How does a binder get a grip on a patch of β-strands, loops and helix where oily and aromatic side chains lie among charged ones? Covering nonpolar surface pays only if the shapes match, and any polar group stripped of its water needs a new partner. That is the problem posed by this site on a PqqD family protein from unclassified Acidobacteriota, and the binder facing it is a 122-residue nanobody.

Target sequence: MSLANKVRPGRDVVFRELGGETVLLNLRTGVYYGLNETGAAMWSQLVECRDPARVLAALARDYAIAPDRLARDLKELIAALTEKGLLEADEN

Starting nanobody: QVQLQESGGGLVQAGGSLRLSCAAAGRIDSSYAMGWFRQAPGKEREFVGTMFLRYGYTYYADSVKGRFIISRDNAKNTVYLQMNSLKPEDTAVYYCAAQRLRFSGLETEIYWGQGTQVTVSS

This is the structural model for those sequences.
């Protein structure tokens, strides 16, 4: 999964940020998932700007995590969210 | 580890109401969501609605929003589906489901009930 591709929440996904965590529900499947504080921050930025490379840059300023580790974590999260139907590639 | 028992299904006239119950045996705490799915003959199972137990939030499919209400009995591990203004299109086997939230990753495990039949006659 490349960080060069823009993304958006899946069409049938509802989400709510609660107490630094995020709950995601895929309405089509009825399956829901939780994201911890780090994953919730990534999700919030992905929803806001939809450009993973810009999300990485923004998070690198705010988090005391090595940039290469942050990039790997973001890529893994995007892949997992896409597999669960929670995130989709955004059309250009 | 979680066993679910639905009850309250039956035959009802269009425009009527029915209340389904889902009793959970096993360890259910606030980290769970409990919800309802349904499957009509010849169709795929579809989401009806769910309640996040920690926060009390509910979400519903558009087809039932405003007519169906999920509630819980705090003293028992039981959730209810109050179905109002029933239509023949609501005819289906209704399944209860329970899912635990895990905030350490995108892992999930869903427990299913056996289903209860709801038939809405015109």

All structures and binding changes here are computational predictions, not laboratory observations. Residues are numbered sequentially along each chain, with no antibody scheme. Each mutant is built on, and compared with, the best design so far, called the template. At the outset this is the starting nanobody, which cannot be placed on the target with confidence.

Is there any binding penalty for Leu106→Tyr, in the binder's third antigen-binding loop, CDR3, where the leucine has no established contacts? Yes, a penalty is predicted. The mutant has no reliable pose either, so contacts cannot explain why a larger, hydroxyl-bearing ring fares worse. Leu106 stays.

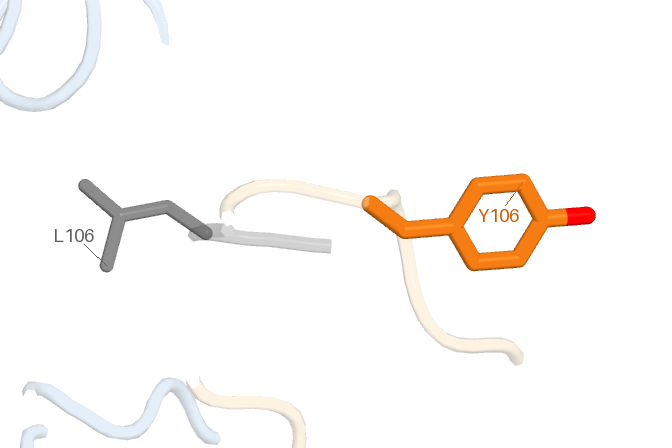
Leu106→Tyr, with the old binder laid onto the new pose, the old side chain gray and the new one orange; target residues, blue in close-ups, are too distant to be drawn here. In every panel, a dashed line is a polar contact in that particular model; a bond that most other predictions lack is treated as absent in the text.

Ser31→Thr in CDR1 with Thr108→Asp in CDR3, both at positions without known partners: keep or toss? Toss, since modelled binding worsens. Aspartate brings a charge that would be costly to bury, but the placement remains uncertain and neither mutation is tested alone.

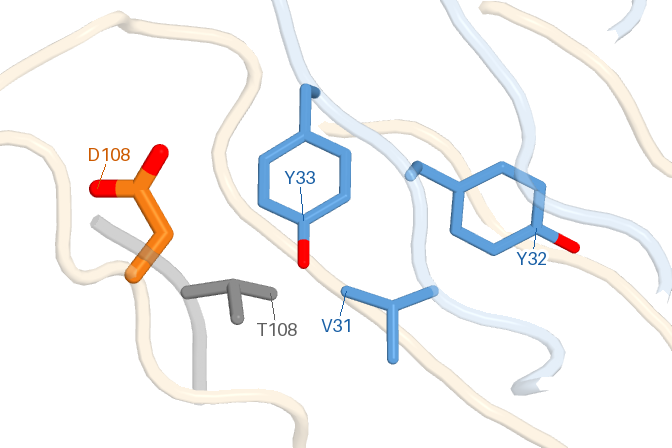
Thr108→Asp, with target Val31, Tyr32 and Tyr33.

Would the binder hold on more firmly with Arg54→Lys in CDR2 and Thr108→Ile in CDR3, replacing two residues whose contacts are undefined? No, less firmly, according to the prediction. One mutation preserves a positive charge and the other trades a hydroxyl for nonpolar bulk, but no trustworthy pose shows which matters.

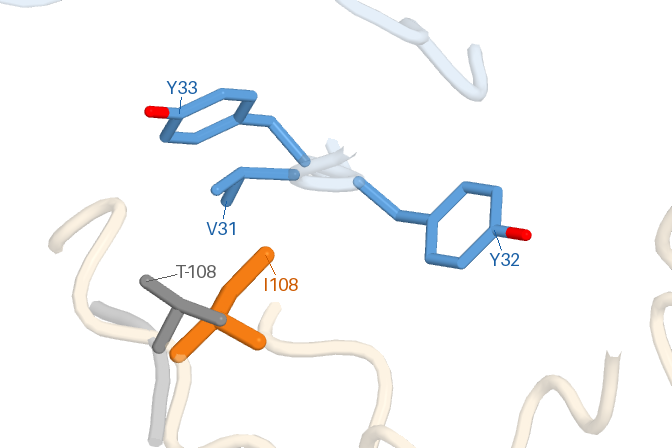
Thr108→Ile, with target Val31, Tyr32 and Tyr33.

Does Leu106→Phe, at that same unplaced CDR3 leucine, cost any binding? Yes, the computed binding is weaker, and the pose is still unresolved. Both aromatic replacements trail leucine, which hints that the ring's size or shape is the trouble, more than tyrosine's hydroxyl.

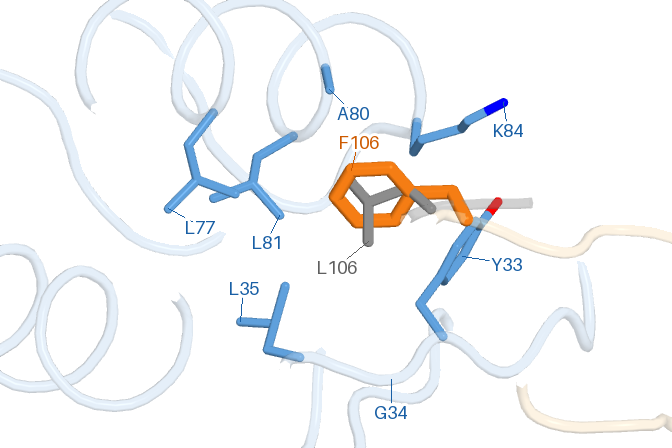
Leu106→Phe, with target residues including Tyr33, Leu35, Ala80 and Leu81.

Is Leu101→Phe, at another CDR3 leucine with no assignable contacts, one to keep or to toss? Toss it, as predicted binding declines. A flat, rigid ring needs different room from a branched chain, although without a dependable pose no particular clash can be blamed.

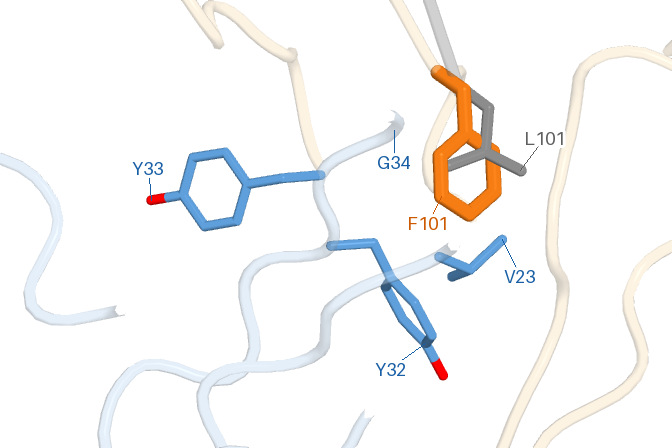
Leu101→Phe, with target Val23, Tyr32, Tyr33 and Gly34.

If the binder's own CDR1 carried Tyr32→Phe and Ala33→Lys, at positions whose partners are undetermined, would its grip be firmer? No, a looser grip is expected. A long, charged lysine may be hard to fit where only a methyl group stood, but the mutant's docking is uncertain and the lost hydroxyl could also contribute.

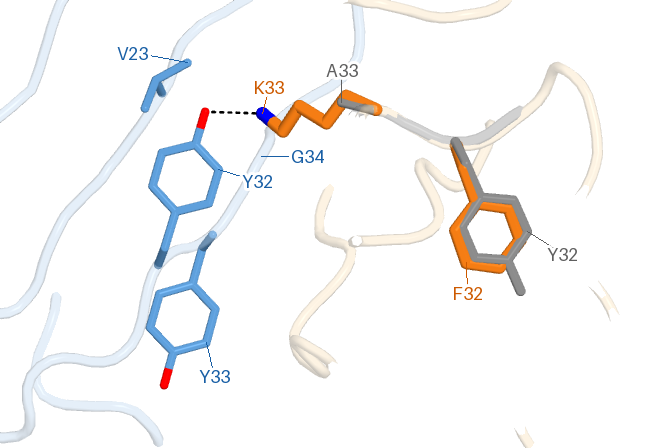
Binder Ala33→Lys and Tyr32→Phe, the old binder laid onto the new pose, with target Val23, Tyr32, Tyr33 and Gly34.

Any penalty from Arg54→Asn in CDR2 plus Gln99→Tyr in CDR3, where neither original residue has a settled contact? Yes, the model predicts one. The pair removes a charge and swaps a flexible amide for a bulky ring, and no credible pose emerges to separate their effects.

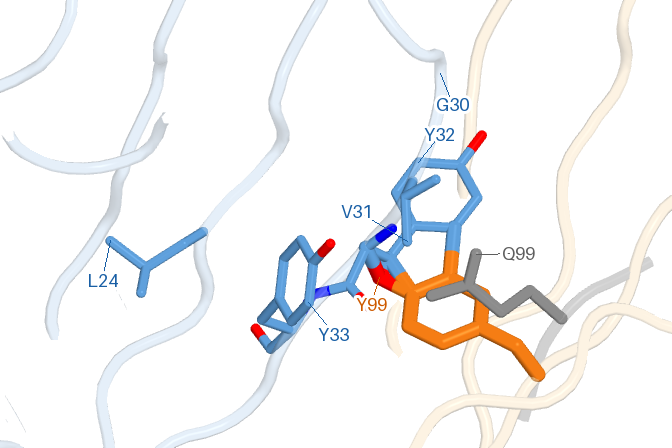
Gln99→Tyr, with target residues including Gly30, Val31, Tyr32 and Tyr33.

Tyr55→Thr, at a CDR2 tyrosine whose neighbors on the target are unknown: keep or toss? Toss, because computed binding gets worse. Threonine offers much less surface for packing, which is a possible cause, though the complex is too uncertain to confirm it.

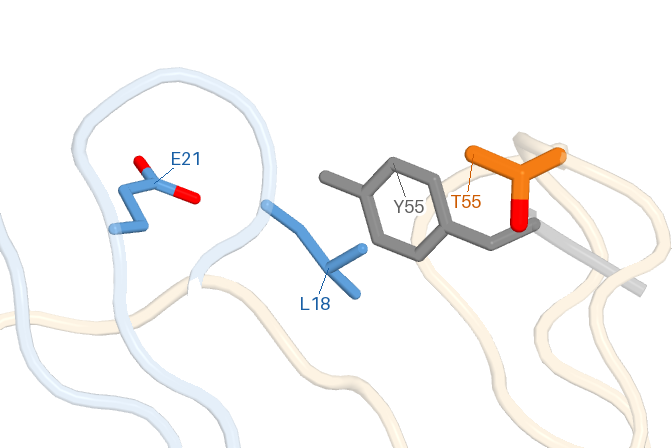
Tyr55→Thr, with target Leu18 and Glu21.

Would Ser31→Phe in CDR1 and Leu106→Thr in CDR3, again replacing residues without defined contacts, tighten the hold? No, the predicted hold is weaker. Nonpolar bulk is added to one loop and taken from another, with no reliable structure to explain the result. The starting nanobody remains the template.

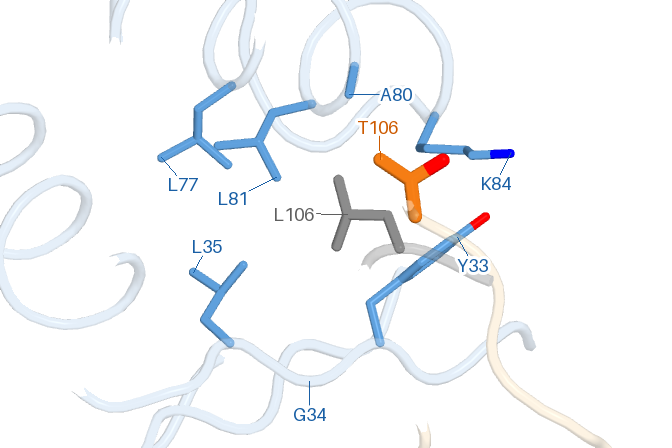
Leu106→Thr, with target residues including Tyr33, Leu35, Ala80 and Leu81.

Is there a binding penalty for Leu101→Ile in CDR3, where the leucine has no established partner? None; the prediction is a large bonus, and this mutant becomes the template. The binder now takes a credible pose, with Ile101 against target Tyr32. Isoleucine has the same atoms as leucine but branches closer to the backbone, so the gain probably comes from shape. It may suit the tyrosine ring, or steady the loop, in a way that neither leucine nor phenylalanine does.

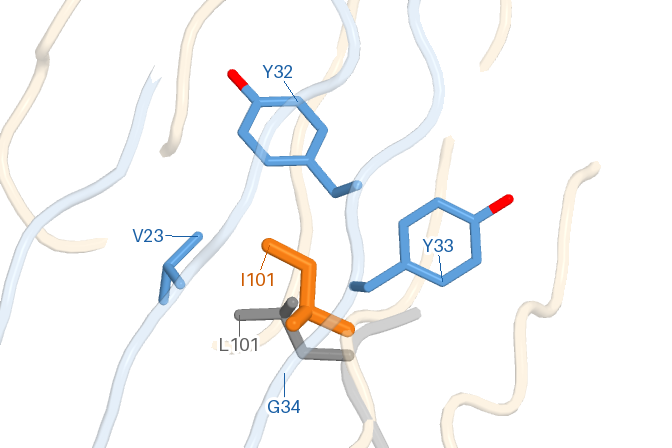
Leu101→Ile, with target Val23, Tyr32, Tyr33 and Gly34.

In CDR3, Gln99 touches target Val31 and Tyr32 and hydrogen-bonds to the latter's backbone, while Thr108 rests on target Val31 and Tyr33. Should Gln99→Ile with Thr108→Val be kept or tossed? Tossed, for predicted binding is far worse. Ile99 meets target Tyr32 without the hydrogen bond, Val108 lies on target Tyr32 and Tyr33, and the pose shifts. Binder Ala33 and Phe52 leave target Tyr32, binder Phe37 moves onto it from Gly30, and binder Phe47 and Thr50 reach target Leu25. Losing the glutamine's polar anchor may let the binder slide, though the two mutations are not separated.

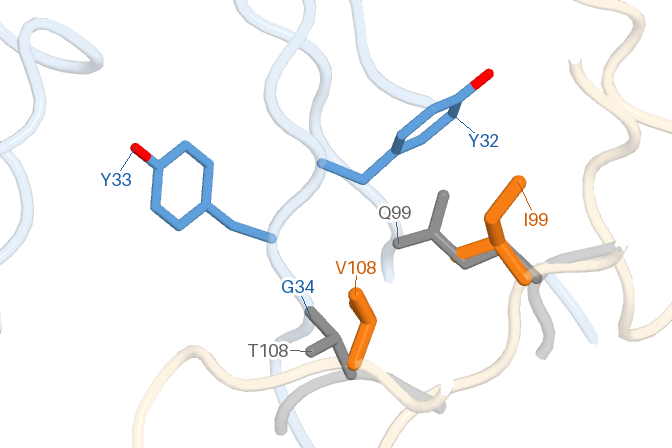
Thr108→Val and Gln99→Ile, the old binder laid onto the new pose, with target Tyr32, Tyr33 and Gly34.

Arg54 in CDR2 makes no lasting contact, whereas Phe103 in CDR3 sits against target Glu21, Val23, Gly34 and Leu35 and shares a backbone hydrogen bond with Asn36. Would Arg54→Tyr and Phe103→Val give a firmer hold? No, a far weaker one is predicted, and the binder can no longer be placed reliably. Valine is probably too small to span the surface that the ring covers, although the new tyrosine may share the blame.

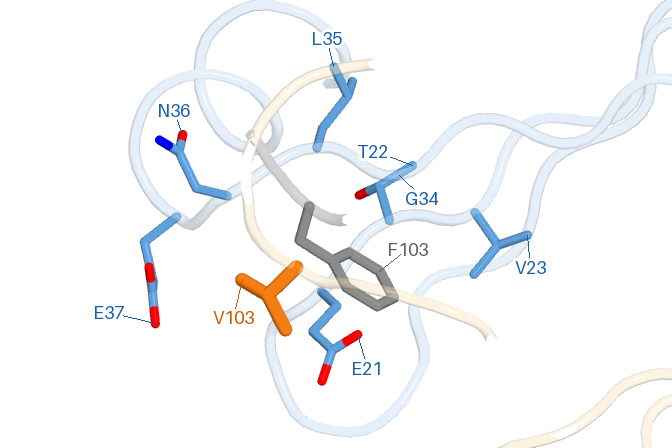
Phe103→Val, with target residues including Glu21, Val23, Gly34, Leu35 and Asn36.

Tyr59 in CDR2 lies on target Val14 and Leu25 and hydrogen-bonds to Arg16. Is there a price for Tyr59→Ile together with Phe103→His, which replaces the CDR3 ring beside target Val23 and Leu35? Yes, a heavy one in modelled binding, and the pose again becomes uncertain. Histidine is aromatic but smaller and more polar than phenylalanine, and isoleucine cannot supply tyrosine's hydrogen bond. Either could account for the loss.

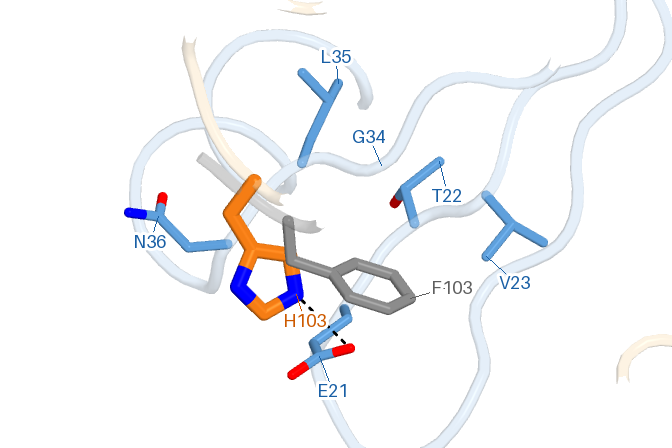
Phe103→His, with target residues including Glu21, Val23, Gly34, Leu35 and Asn36.

Glu109→Asp shortens a CDR3 side chain that has no consistent contact with the target: keep or toss? Either, as predicted binding is about the same, so the template keeps Glu109. Aspartate finds no steady partner either. Binder Gln99 and Thr108 gain hydrogen bonds to the backbone of target Gly30 and Tyr32, respectively, while both lose some packing, as does binder Phe52. These small exchanges may cancel out.

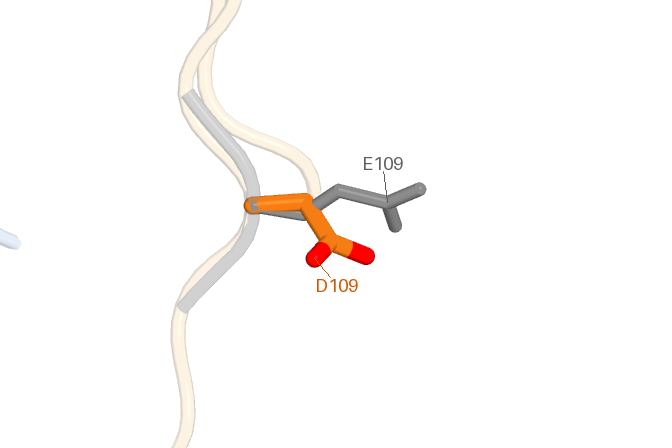
Glu109→Asp, with no target residue near enough to be drawn.

In CDR2, Phe52 covers target Leu18, Val23 and Tyr32, and Tyr59 engages target Val14, Leu25 and Arg16. With Phe52→Arg and Tyr59→Leu, would the binder cling more tightly? No, less tightly, by the model's estimate. Arg52 retains only Val23 and Leu59 only Val14, and binder Ile110 loses touch with target Val31. A charge on a nonpolar patch, thinner packing and the missing bond to Arg16 are all plausible causes.

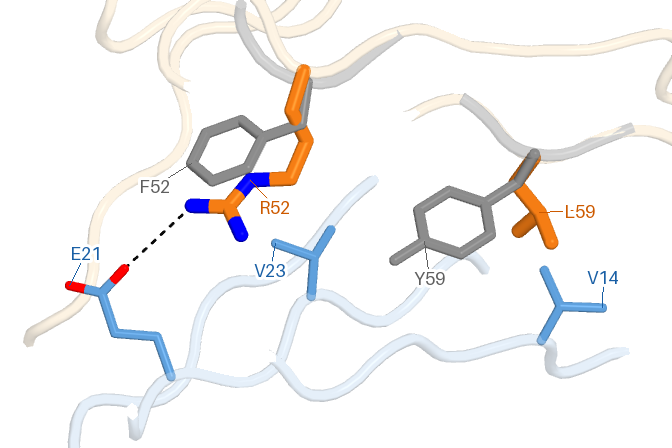
Tyr59→Leu and Phe52→Arg, the old binder laid onto the new pose, with target Val14, Glu21 and Val23.

Tyr57 in CDR2 leans on target Arg16, and Ile110 in CDR3 on target Val31. Any penalty from Tyr57→Glu with Ile110→Leu? None is predicted, and no bonus either, so the template is unchanged. Glu57 forms a salt bridge with Arg16, while Leu110 has no steady contact. Among other adjustments, binder Tyr59 and Thr50 lose their hydrogen bonds to target Arg16 and Tyr32, and binder Gln99 gains one to the backbone of target Gly30. The salt bridge may simply repay what is given up.

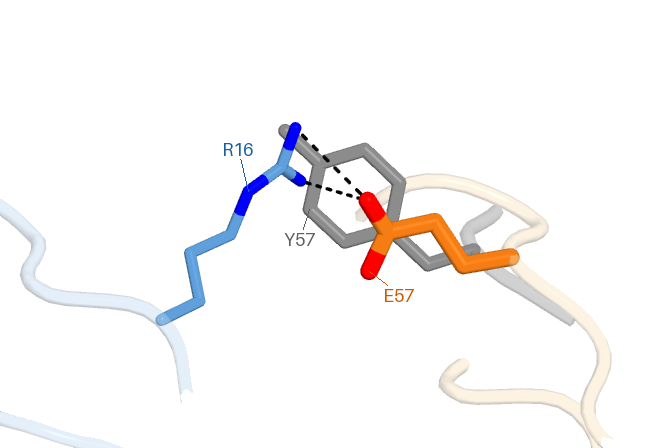
Tyr57→Glu, with target Arg16.

Gln99→Ala removes the CDR3 amide bonded to the backbone of target Tyr32, and Thr108→Ile enlarges the CDR3 residue lying on target Val31 and Tyr33. Keep the pair or toss it? Toss it, since computed binding falls sharply and no dependable pose survives. Every mutant lacking Gln99 has fared worse, which suggests that its hydrogen bond matters, although each carries a second mutation.

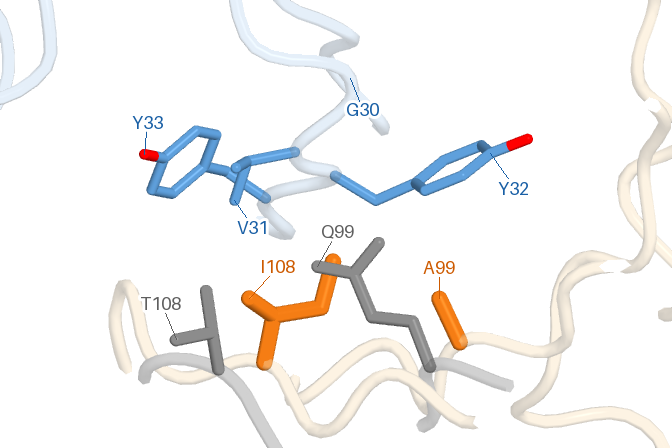
Thr108→Ile and Gln99→Ala, with target Gly30, Val31, Tyr32 and Tyr33.

Phe52 in CDR2 contacts target Leu18, Val23 and Tyr32, and Thr108 in CDR3 contacts target Val31 and Tyr33. Would Phe52→Leu with Thr108→Val hold the target more firmly? Yes, more firmly in the prediction, and this mutant becomes the template. Leu52 keeps Val23 and Tyr32 but gives up Leu18, and Val108 keeps both of threonine's partners. Elsewhere, binder Gln99 loses target Val31 and binder Leu106 loses target Leu35, so added contacts do not explain the gain. Valine, with a methyl in place of threonine's hydroxyl, may be easier to bury, or leucine may fit more comfortably, but neither can be credited alone. Val108 also appears in the much poorer Gln99→Ile mutant, which points to position 99 as the likelier problem there.

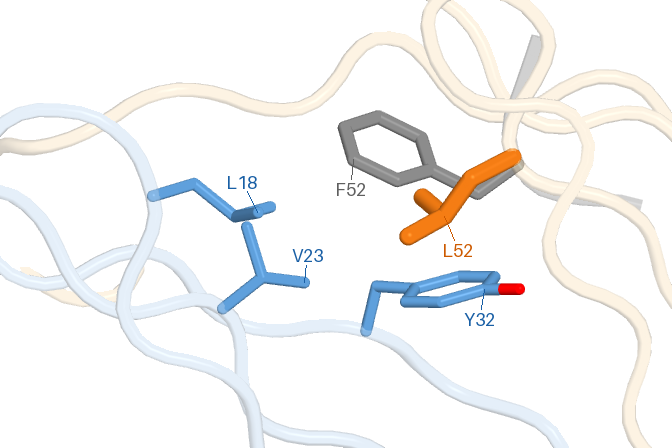
Phe52→Leu, with target Leu18, Val23 and Tyr32.

Which design comes out best overall? The one carrying Phe52→Leu, Leu101→Ile and Thr108→Val, which is predicted to bind far better than the starting nanobody, through an interface modelled with moderate confidence.

Its sequence: QVQLQESGGGLVQAGGSLRLSCAAAGRIDSSYAMGWFRQAPGKEREFVGTMLLRYGYTYYADSVKGRFIISRDNAKNTVYLQMNSLKPEDTAVYYCAAQRIRFSGLEVEIYWGQGTQVTVSS

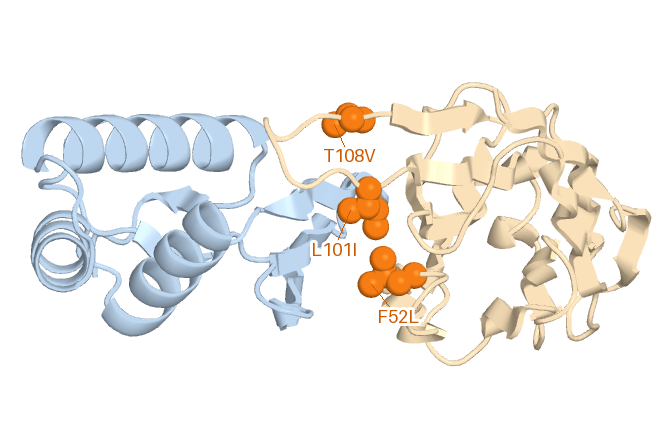
The whole final complex, with the target pale blue, the binder pale orange, and binder Leu52, Ile101 and Val108 as orange spheres.

What, then, does this target want from a binder? The predictions favor compact nonpolar side chains around target Val23 and Tyr32. The clearest case is isoleucine at binder position 101, the only improvement traced to a single mutation. Binder Ala33, Thr50 and Leu52 surround the same tyrosine, with Leu52 favored in combination with Val108, which covers target Val31 and Tyr33.

They also favor a CDR3 that satisfies the target's backbone, with binder Gln99 bonding to target Tyr32 and the main chain of binder Arg102 and Phe103 pairing with target Gly34 and Asn36. Large aromatic side chains appear preferred at binder positions 103 and 59, judging from paired mutations. Tests on the starting nanobody support keeping Tyr55, which finally lies on target Leu18, and Leu106, which reaches target Tyr33, Ala80 and Leu81. The binder's framework Phe37 and Phe47 complete the interface around target Gly30.

The predictions argue against aromatic rings at binder positions 101 and 106 and, less directly, against replacing Gln99, shrinking Phe103, or putting charges at positions 33, 52 and 108. A mutant with a new salt bridge to target Arg16 comes out no better, so the favored approach is to preserve the backbone hydrogen bonds and refine the nonpolar fit around them in small steps.